# A minibinder against Prosthecobacter chorismate mutase

The binder covers a largely helical surface of chorismate mutase from Prosthecobacter, where hydrophobic patches lie among polar and charged side chains, bordered by loops. It has 70 residues and meets this surface mainly through the first of its two helices. All structures and binding outcomes described here are computational predictions, and none comes from an assay.

Target sequence: MSRSWLGLYAFFAFISLGWADEKAPNSLTLLVAERLSWMDEVAEVKRAKAAPISDPVREEVLLQAMEKQGKEAGLPPERVRQFFACQILAAKAFQEDWLSRPKPESWRDRPLPDLTTEVRPRLDDIGHRMIAALVHSRQSGDAGLIVRHTRDALQQQGYAEVVIDYVIQGVKAGLSP

Starting binder sequence: MASPSEAEKERLKLKLIQFIVNAIKLIRAMARAAEDDDDDDDDEEAIAEFIEEFLEELYELRQDMLKAAA

Predicted starting complex, target first:
Amino acid sequence: MSRSWLGLYAFFAFISLGWADEKAPNSLTLLVAERLSWMDEVAEVKRAKAAPISDPVREEVLLQAMEKQGKEAGLPPERVRQFFACQILAAKAFQEDWLSRPKPESWRDRPLPDLTTEVRPRLDDIGHRMIAALVHSRQSGDAGLIVRHTRDALQQQGYAEVVIDYVIQGVKAGLSP
Amino acid sequence: MASPSEAEKERLKLKLIQFIVNAIKLIRAMARAAEDDDDDDDDEEAIAEFIEEFLEELYELRQDMLKAAA
Repeated sequence: MSRSWLGLYAFFAFISLGWADEKAPNSLTLLVAERLSWMDEVAEVKRAKAAPISDPVREEVLLQAMEKQGKEAGLPPERVRQFFACQILAAKAFQEDWLSRPKPESWRDRPLPDLTTEVRPRLDDIGHRMIAALVHSRQSGDAGLIVRHTRDALQQQGYAEVVIDYVIQGVKAGLSP
Repeated sequence: MASPSEAEKERLKLKLIQFIVNAIKLIRAMARAAEDDDDDDDDEEAIAEFIEEFLEELYELRQDMLKAAA
């Protein structure tokens, strides 16, 4: 393993340790942002393949898997479903807006991920971690603060209001009794 | 004297989220480029320079976090 890769591992380890601190960003907010950060890549794959944005069969499989994991973690399954359904709506709204514009020059020659072998496993992992973050936030979080923090973070990252509104609708549902 | 530290902590958290998301996106792009068959020889120097830039940004961000915590 080269010295460059050791530095990358040290950076990831440091970031992981830093996020356990109370001064770290809210983990649900970070996970929401991380999930959305895939959506330009997903949109470009769909552009290249002329694939539709919506895949209702795969979306239902995702929702059912998240409901099951949420129930096993002690969350109300319908709240978990509402949370993830809203994350899917936010992702689709982002992709619709992205694909309404010409292919960005910065994407002309960039390698694209494989949706099945790279993207889906990463989104599944983020979803699993979101369930843990929902459990934590419901036990000890301030729902109003989390909602405001998430909105502000996504606004700073330049997401359109329709995307942010879907995310926030989901966060409110996920943190409801 | 009451400090504006809560607002400063919130602003820092927003910057930290943006930095981490950008770092994750860059690392994904670099890893994907490295898997390209073009040239296994590397990229090692480019990756090292990338890591140096990340470490500098991380150090500055950590200093901002420590200031906000004080």

Each design adds mutations to the best design so far and is compared with it. Mutations are always in the binder, and target residues are identified as such.

## Helix 1 and the target's helical face

The first design, Ala23→Gly with Ile27→Gly, is expected to enhance affinity, and both mutations are kept. Ala23 has no lasting target contact, and Gly27 gives up isoleucine's contact with target Phe11. The binder shifts, forming salt bridges from Lys25 to target Glu41 and from Arg62 to target Glu34. Any benefit may come from this repositioning, since neither glycine contributes a contact.

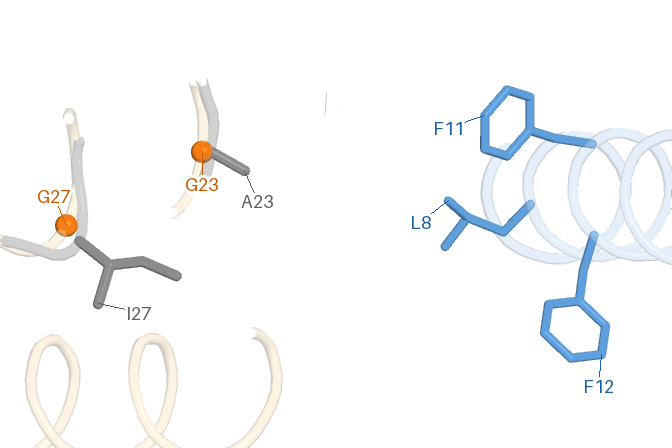
Ile27→Gly and Ala23→Gly near target Leu8, Phe11 and Phe12, with old side chains gray, new ones orange and target residues blue. Only one of the repeated predictions is pictured each time, with dashes for its possible hydrogen bonds; the text goes by what most predictions agree on, which may be fewer bonds.

With Ile20→Val, predicted binding is weaker, so isoleucine stays. Ile20 rests against target Leu30, whereas the valine design has no reliable placement. The shorter side chain may fill this hydrophobic contact less well.

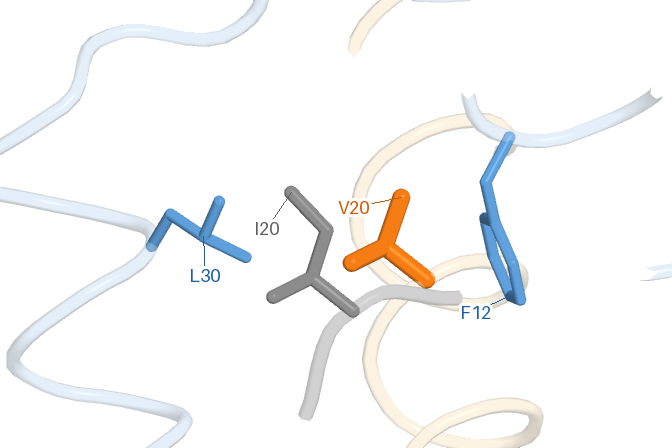
Ile20→Val with target Phe12 and Leu30.

Lys13→Val with Val21→Ile leaves predicted binding about the same and is not adopted. Position 13 retains target Lys23 but loses Ala24 and Pro25. Position 21 stays against target Ala33 and exchanges Glu34 for Gln157 as the binder shifts. Gains and losses may roughly cancel.

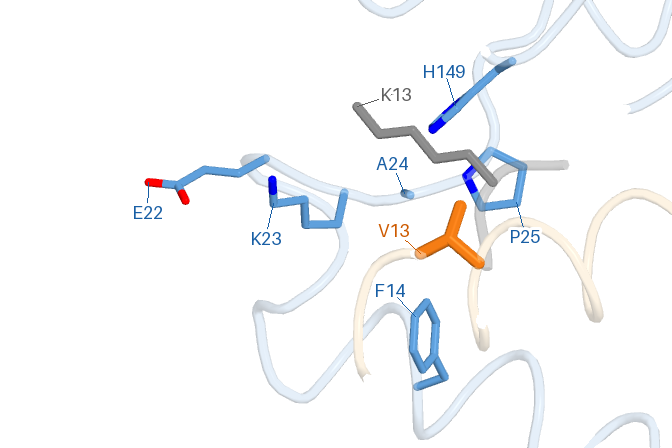
Lys13→Val with target Lys23, Ala24 and Pro25.

## Around target Glu34 and Glu41

Combining Arg28→Lys with Arg62→Gln is expected to reduce affinity sharply, and both are discarded. Arg28 lies against target Trp38 and pairs with Glu41, while Arg62, in helix 2, forms salt bridges with target Glu34 and Asp125. The new design cannot be placed with confidence, and either mutation could be responsible.

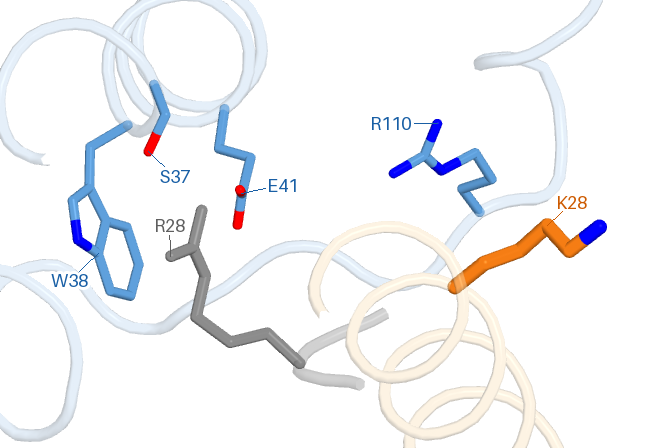
Arg28→Lys, overlaid on the earlier pose, with target Ser37, Trp38 and Glu41.

Arg28→Lys alone also makes predicted binding much weaker and is rejected. The binding mode is again uncertain, although the positive charge is preserved. This suggests that target Trp38 and Glu41 suit arginine's flat guanidinium group, which can lie against a ring while donating hydrogen bonds.

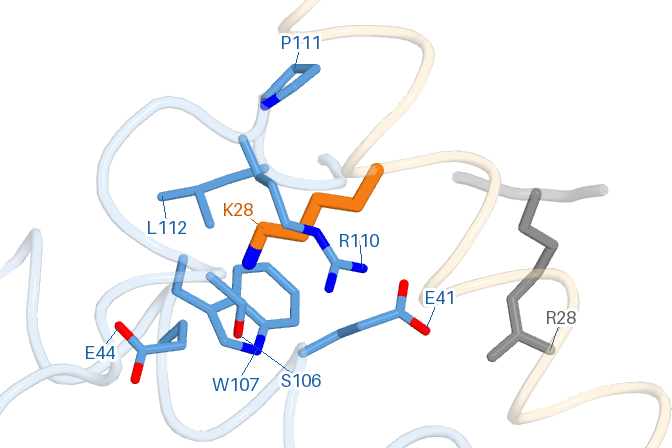
Arg28→Lys, overlaid on the earlier pose, with target Glu41, Trp107 and Arg110.

Val21→Leu together with Arg62→Glu is predicted to impair binding, and neither is kept. No dependable pose emerges. Leucine may fit poorly where valine meets target Ala33 and Glu34, or Glu62 may be repelled by the acidic partners of the arginine it replaces.

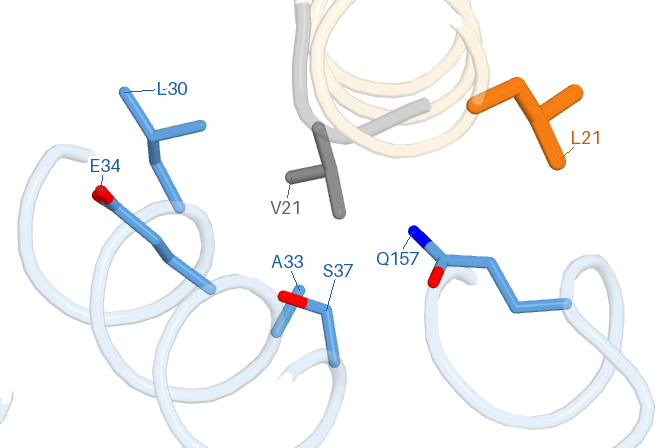
Val21→Leu, overlaid on the earlier pose, with target Leu30, Ala33 and Glu34.

Leu66→Val is predicted to be harmless but offers no gain, so it is set aside. This helix 2 position loses its contacts with target Ser27, Leu30 and Leu31. Meanwhile the binder shifts and Arg28 gains a hydrogen bond to target Ser37, which may compensate.

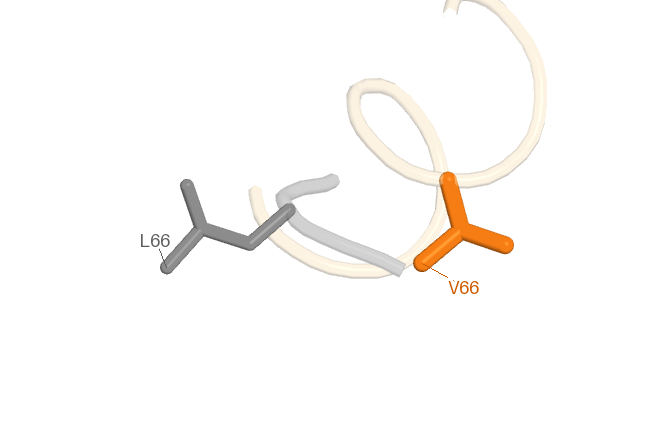
Leu66→Val, with the old binder overlaid on the new pose and no target residue close enough to draw.

## The flanks of the interface

A design carrying Glu10→Leu, Gln18→Arg and Phe50→Glu is expected to enhance affinity and becomes the best design so far. Leu10 replaces a hydrogen bond to target His149 with nonpolar contact, and Arg18 lies along target Gln157 instead of bonding to Gln156. In helix 2, Glu50 forms a salt bridge with target Arg110, where phenylalanine had no regular partner. The pose also shifts, so no single mutation can be credited.

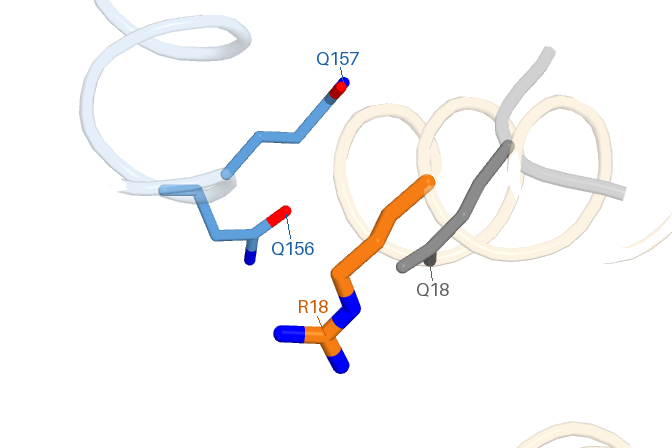
Gln18→Arg with target Gln156 and Gln157.

Asp43→Val is predicted to be helpful and is carried forward. The aspartate, in helix 2, only grazes target Asp109 and Pro111, whereas valine settles against Asp109. Removing a negative charge beside an acidic loop residue probably permits the closer contact.

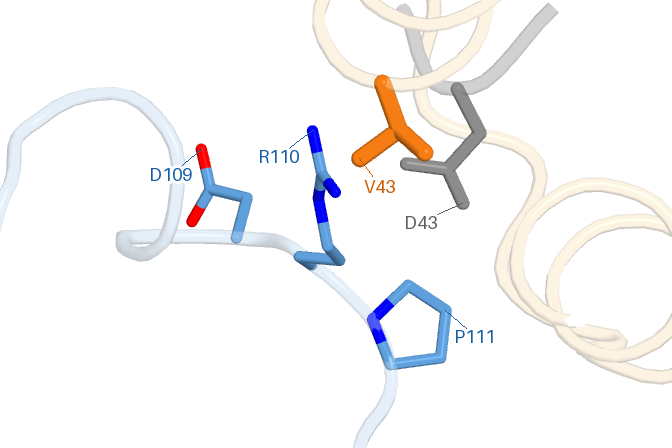
Asp43→Val with target Asp109, Arg110 and Pro111.

Phe19→Ile has little effect on predicted binding and is not retained. Contact moves from target Phe11 to Phe14, apparently exchanging one hydrophobic interaction for a comparable one.

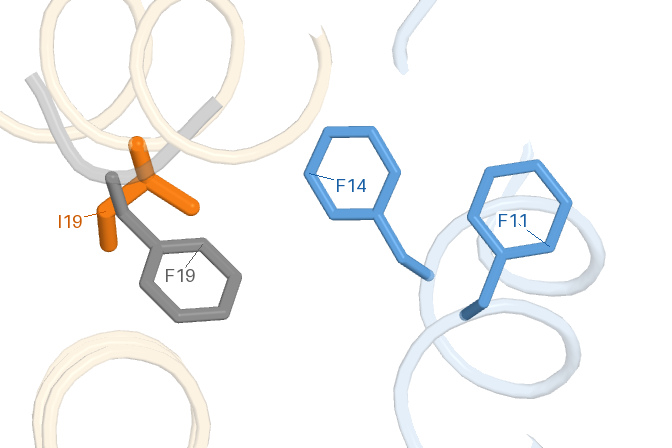
Phe19→Ile with target Phe11 and Phe14.

## The central stretch of helix 1

Together, Lys15→Leu, Arg28→Gln and Phe54→Gln are expected to hurt binding greatly, and all are dropped. Gln28 bonds to target Arg122 in place of arginine's interactions with Ser37, Trp38 and Glu41. Position 54 loses target Leu8, and position 15 its slight contact with target Gln156. The binder moves, separating Ile20 from target Leu30 and Val21 from target Ala33. Given the lysine result, losing Arg28 is a likely cause.

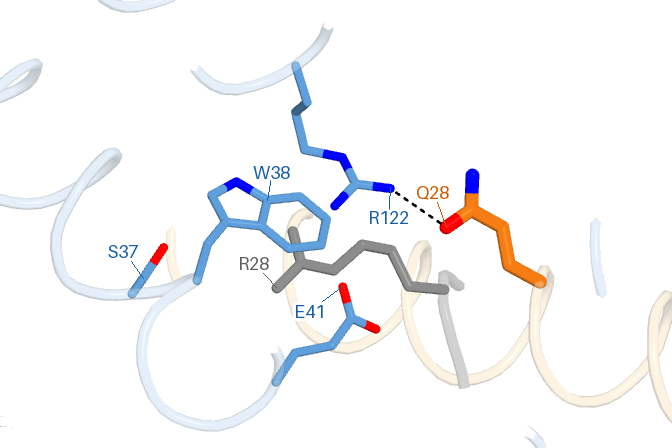
Arg28→Gln with target Ser37, Trp38, Glu41 and Arg122.

Predicted binding is far weaker with Lys25→Ile, so lysine remains. Lys25 donates a hydrogen bond to the backbone of target Ser37 and forms salt bridges with target Asp40 and Glu41. Isoleucine can do neither, which plausibly explains why this design lacks a credible pose.

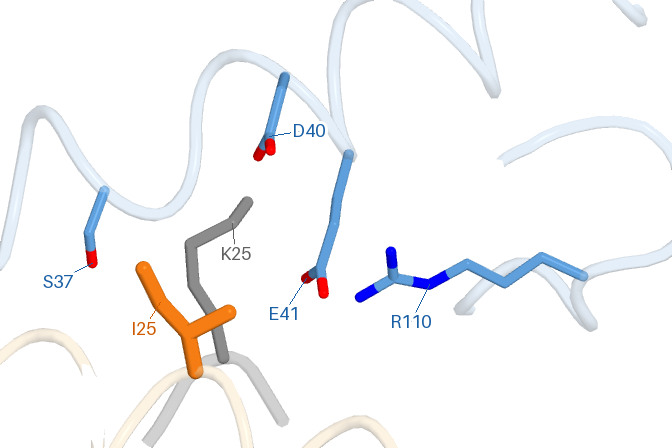
Lys25→Ile with target Ser37, Asp40 and Glu41.

Lys13→Ile, Ile20→Pro and Leu58→Ile are jointly predicted to impair binding severely and are discarded. The design's placement is unresolved. In the best design so far, Lys13 touches target Trp19, Ile20 meets target Ile15, Trp19 and Leu30, and Leu58 just reaches target Phe11. Proline is a natural suspect because it disrupts helical hydrogen bonding, though it is not tested alone.

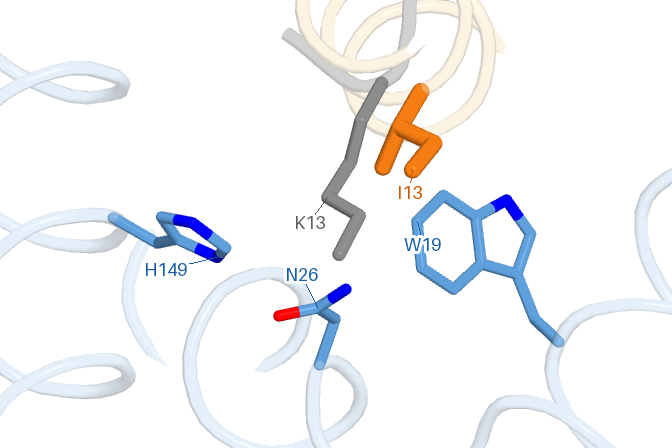
Lys13→Ile, overlaid on the earlier pose, with target Trp19, Asn26 and His149.

## The target's glutamine pair and bordering loop

Arg18→Ser with Asp36→Leu is expected to reduce affinity, and neither is kept. Serine only brushes target Gln156 and Gln157, and the binder shifts. Position 36, in the binder's loop, contacts target Pro111 either way. The lost reach at position 18 is a plausible, unconfirmed explanation.

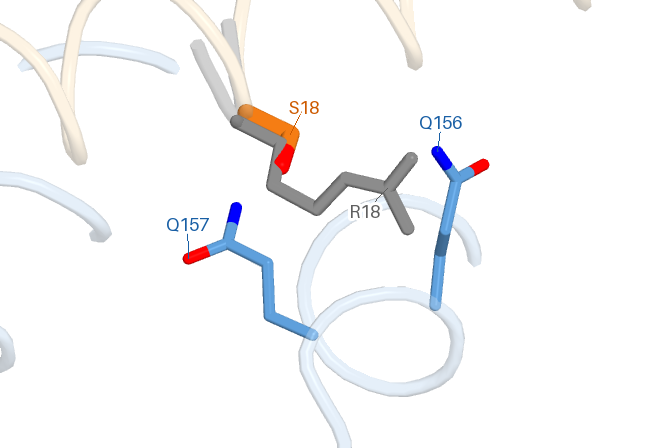
Arg18→Ser with target Gln156 and Gln157.

Ala33→Leu with Ala46→Gln is predicted to improve binding, and both join the best design so far. Position 33 remains in marginal contact with target Pro111. In helix 2, Gln46 reaches target Ser106 and hydrogen-bonds to Arg110, where alanine had no consistent contact. Binder Asp42 also gains a salt bridge to target Arg108. Closer engagement of this region may explain the pair's benefit.

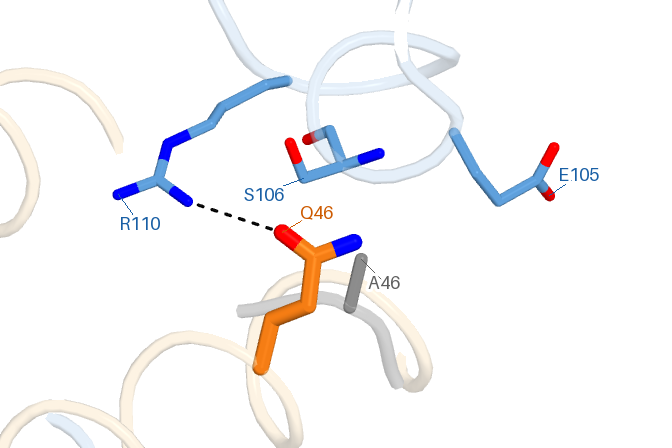
Ala46→Gln with target Glu105, Ser106 and Arg110.

## Helix 1 from target Leu30 to Glu41

With Ile17→Val, Phe19→Ala and Arg28→Lys, predicted binding is much weaker, and the design is rejected. It has no well-defined pose. Ile17 normally contacts target Leu30, while Phe19 has no persistent partner at this stage. Arg28→Lys, already damaging alone, could account for the result.

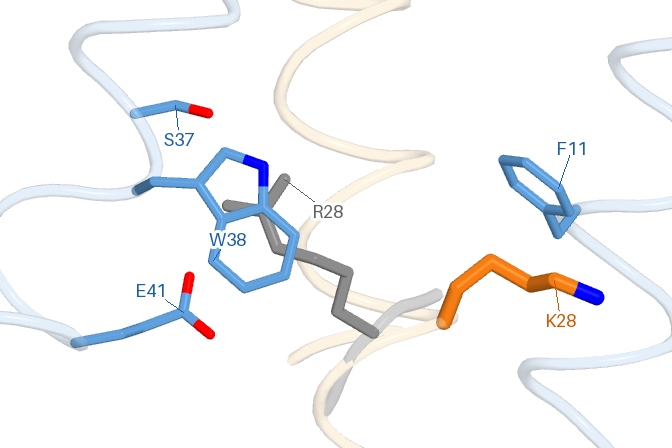
Arg28→Lys, overlaid on the earlier pose, with target Ser37, Trp38 and Glu41.

Lys9→Ala, Ile17→Val and Arg28→Lys together are expected to reduce affinity greatly and are not adopted. The placement is once more unreliable. Lys9 has no regular target contact to lose, and the change at position 28 obscures any effect of shortening Ile17.

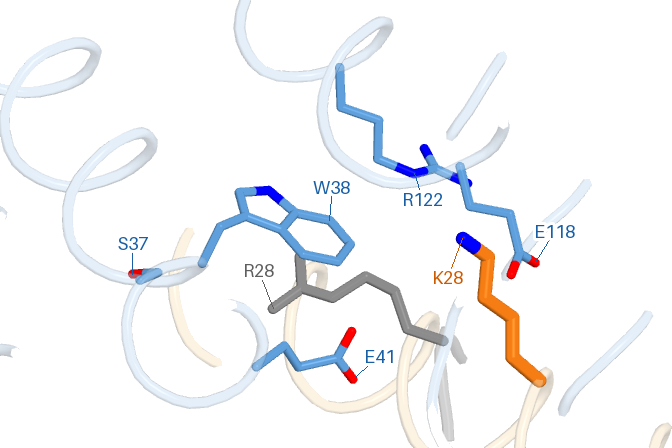
Arg28→Lys with target Ser37, Trp38, Glu41 and Glu118.

Arg28→Glu is predicted to be very harmful, so arginine is retained. Glutamate brings negative charge close to target Glu41 and Glu118. It pairs with target Arg122, but the binder shifts and loses the contacts of Leu14, Ile20 and Val21 with target Asp152, Leu30 and Ala33, respectively. The new salt bridge apparently cannot replace arginine's network.

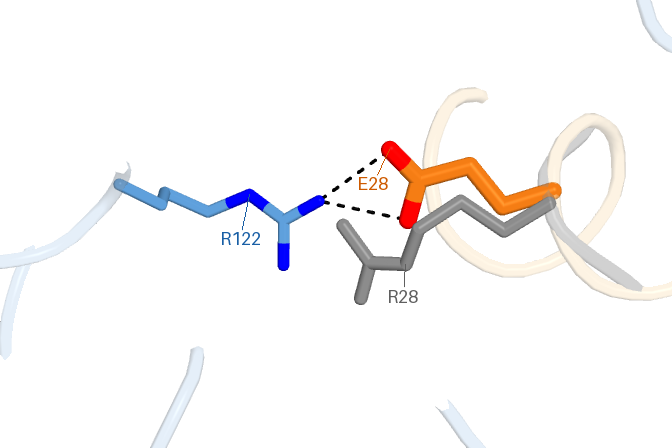
Arg28→Glu, with the old binder overlaid on the new pose, beside target Arg122.

## The whole interface

The best design overall carries Glu10→Leu, Gln18→Arg, Ala23→Gly, Ile27→Gly, Ala33→Leu, Asp43→Val, Ala46→Gln and Phe50→Glu. Its predicted binding is far stronger than that of the starting design, and its interface is modelled with confidence.

Final binder sequence: MASPSEAEKLRLKLKLIRFIVNGIKLGRAMARLAEDDDDDDDVEEQIAEEIEEFLEELYELRQDMLKAAA

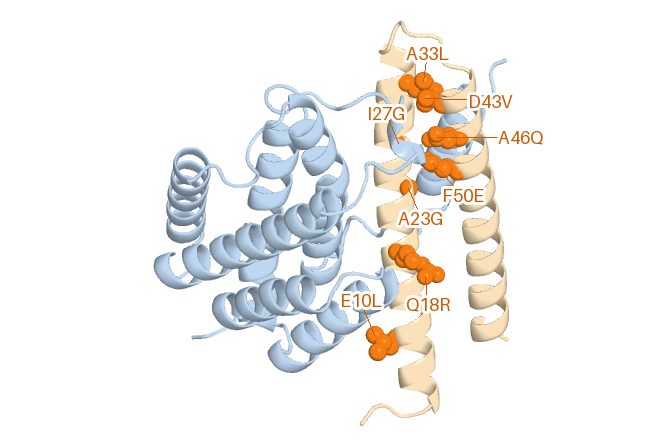
The final complex, with the target pale blue, the binder pale orange and side chains that differ from the start as orange spheres.

The predictions favor a helix that presents positive charges to the target's acidic patch. Position 28 calls specifically for arginine, engaging target Ser37, Trp38 and Glu41, and Lys25 suits target Ser37, Asp40 and Glu41. Arg32, never varied, pairs with target Glu41 and Glu118.

Alongside these, the models favor hydrophobic side chains: Ile20 and Ile17 against target Leu30, and Val21 against target Ala33. Leu10 by target His149 and a long side chain at position 18 by target Gln156 and Gln157 also fit, though the evidence comes from combined mutations. In helix 2, uncharged Val43 is preferred beside target Asp109, while polar Gln46 and acidic Glu50 complement target Arg110.

The clearest changes to avoid, according to the predictions, are lysine or glutamate in place of Arg28, isoleucine in place of Lys25, and shortening Ile20 to valine.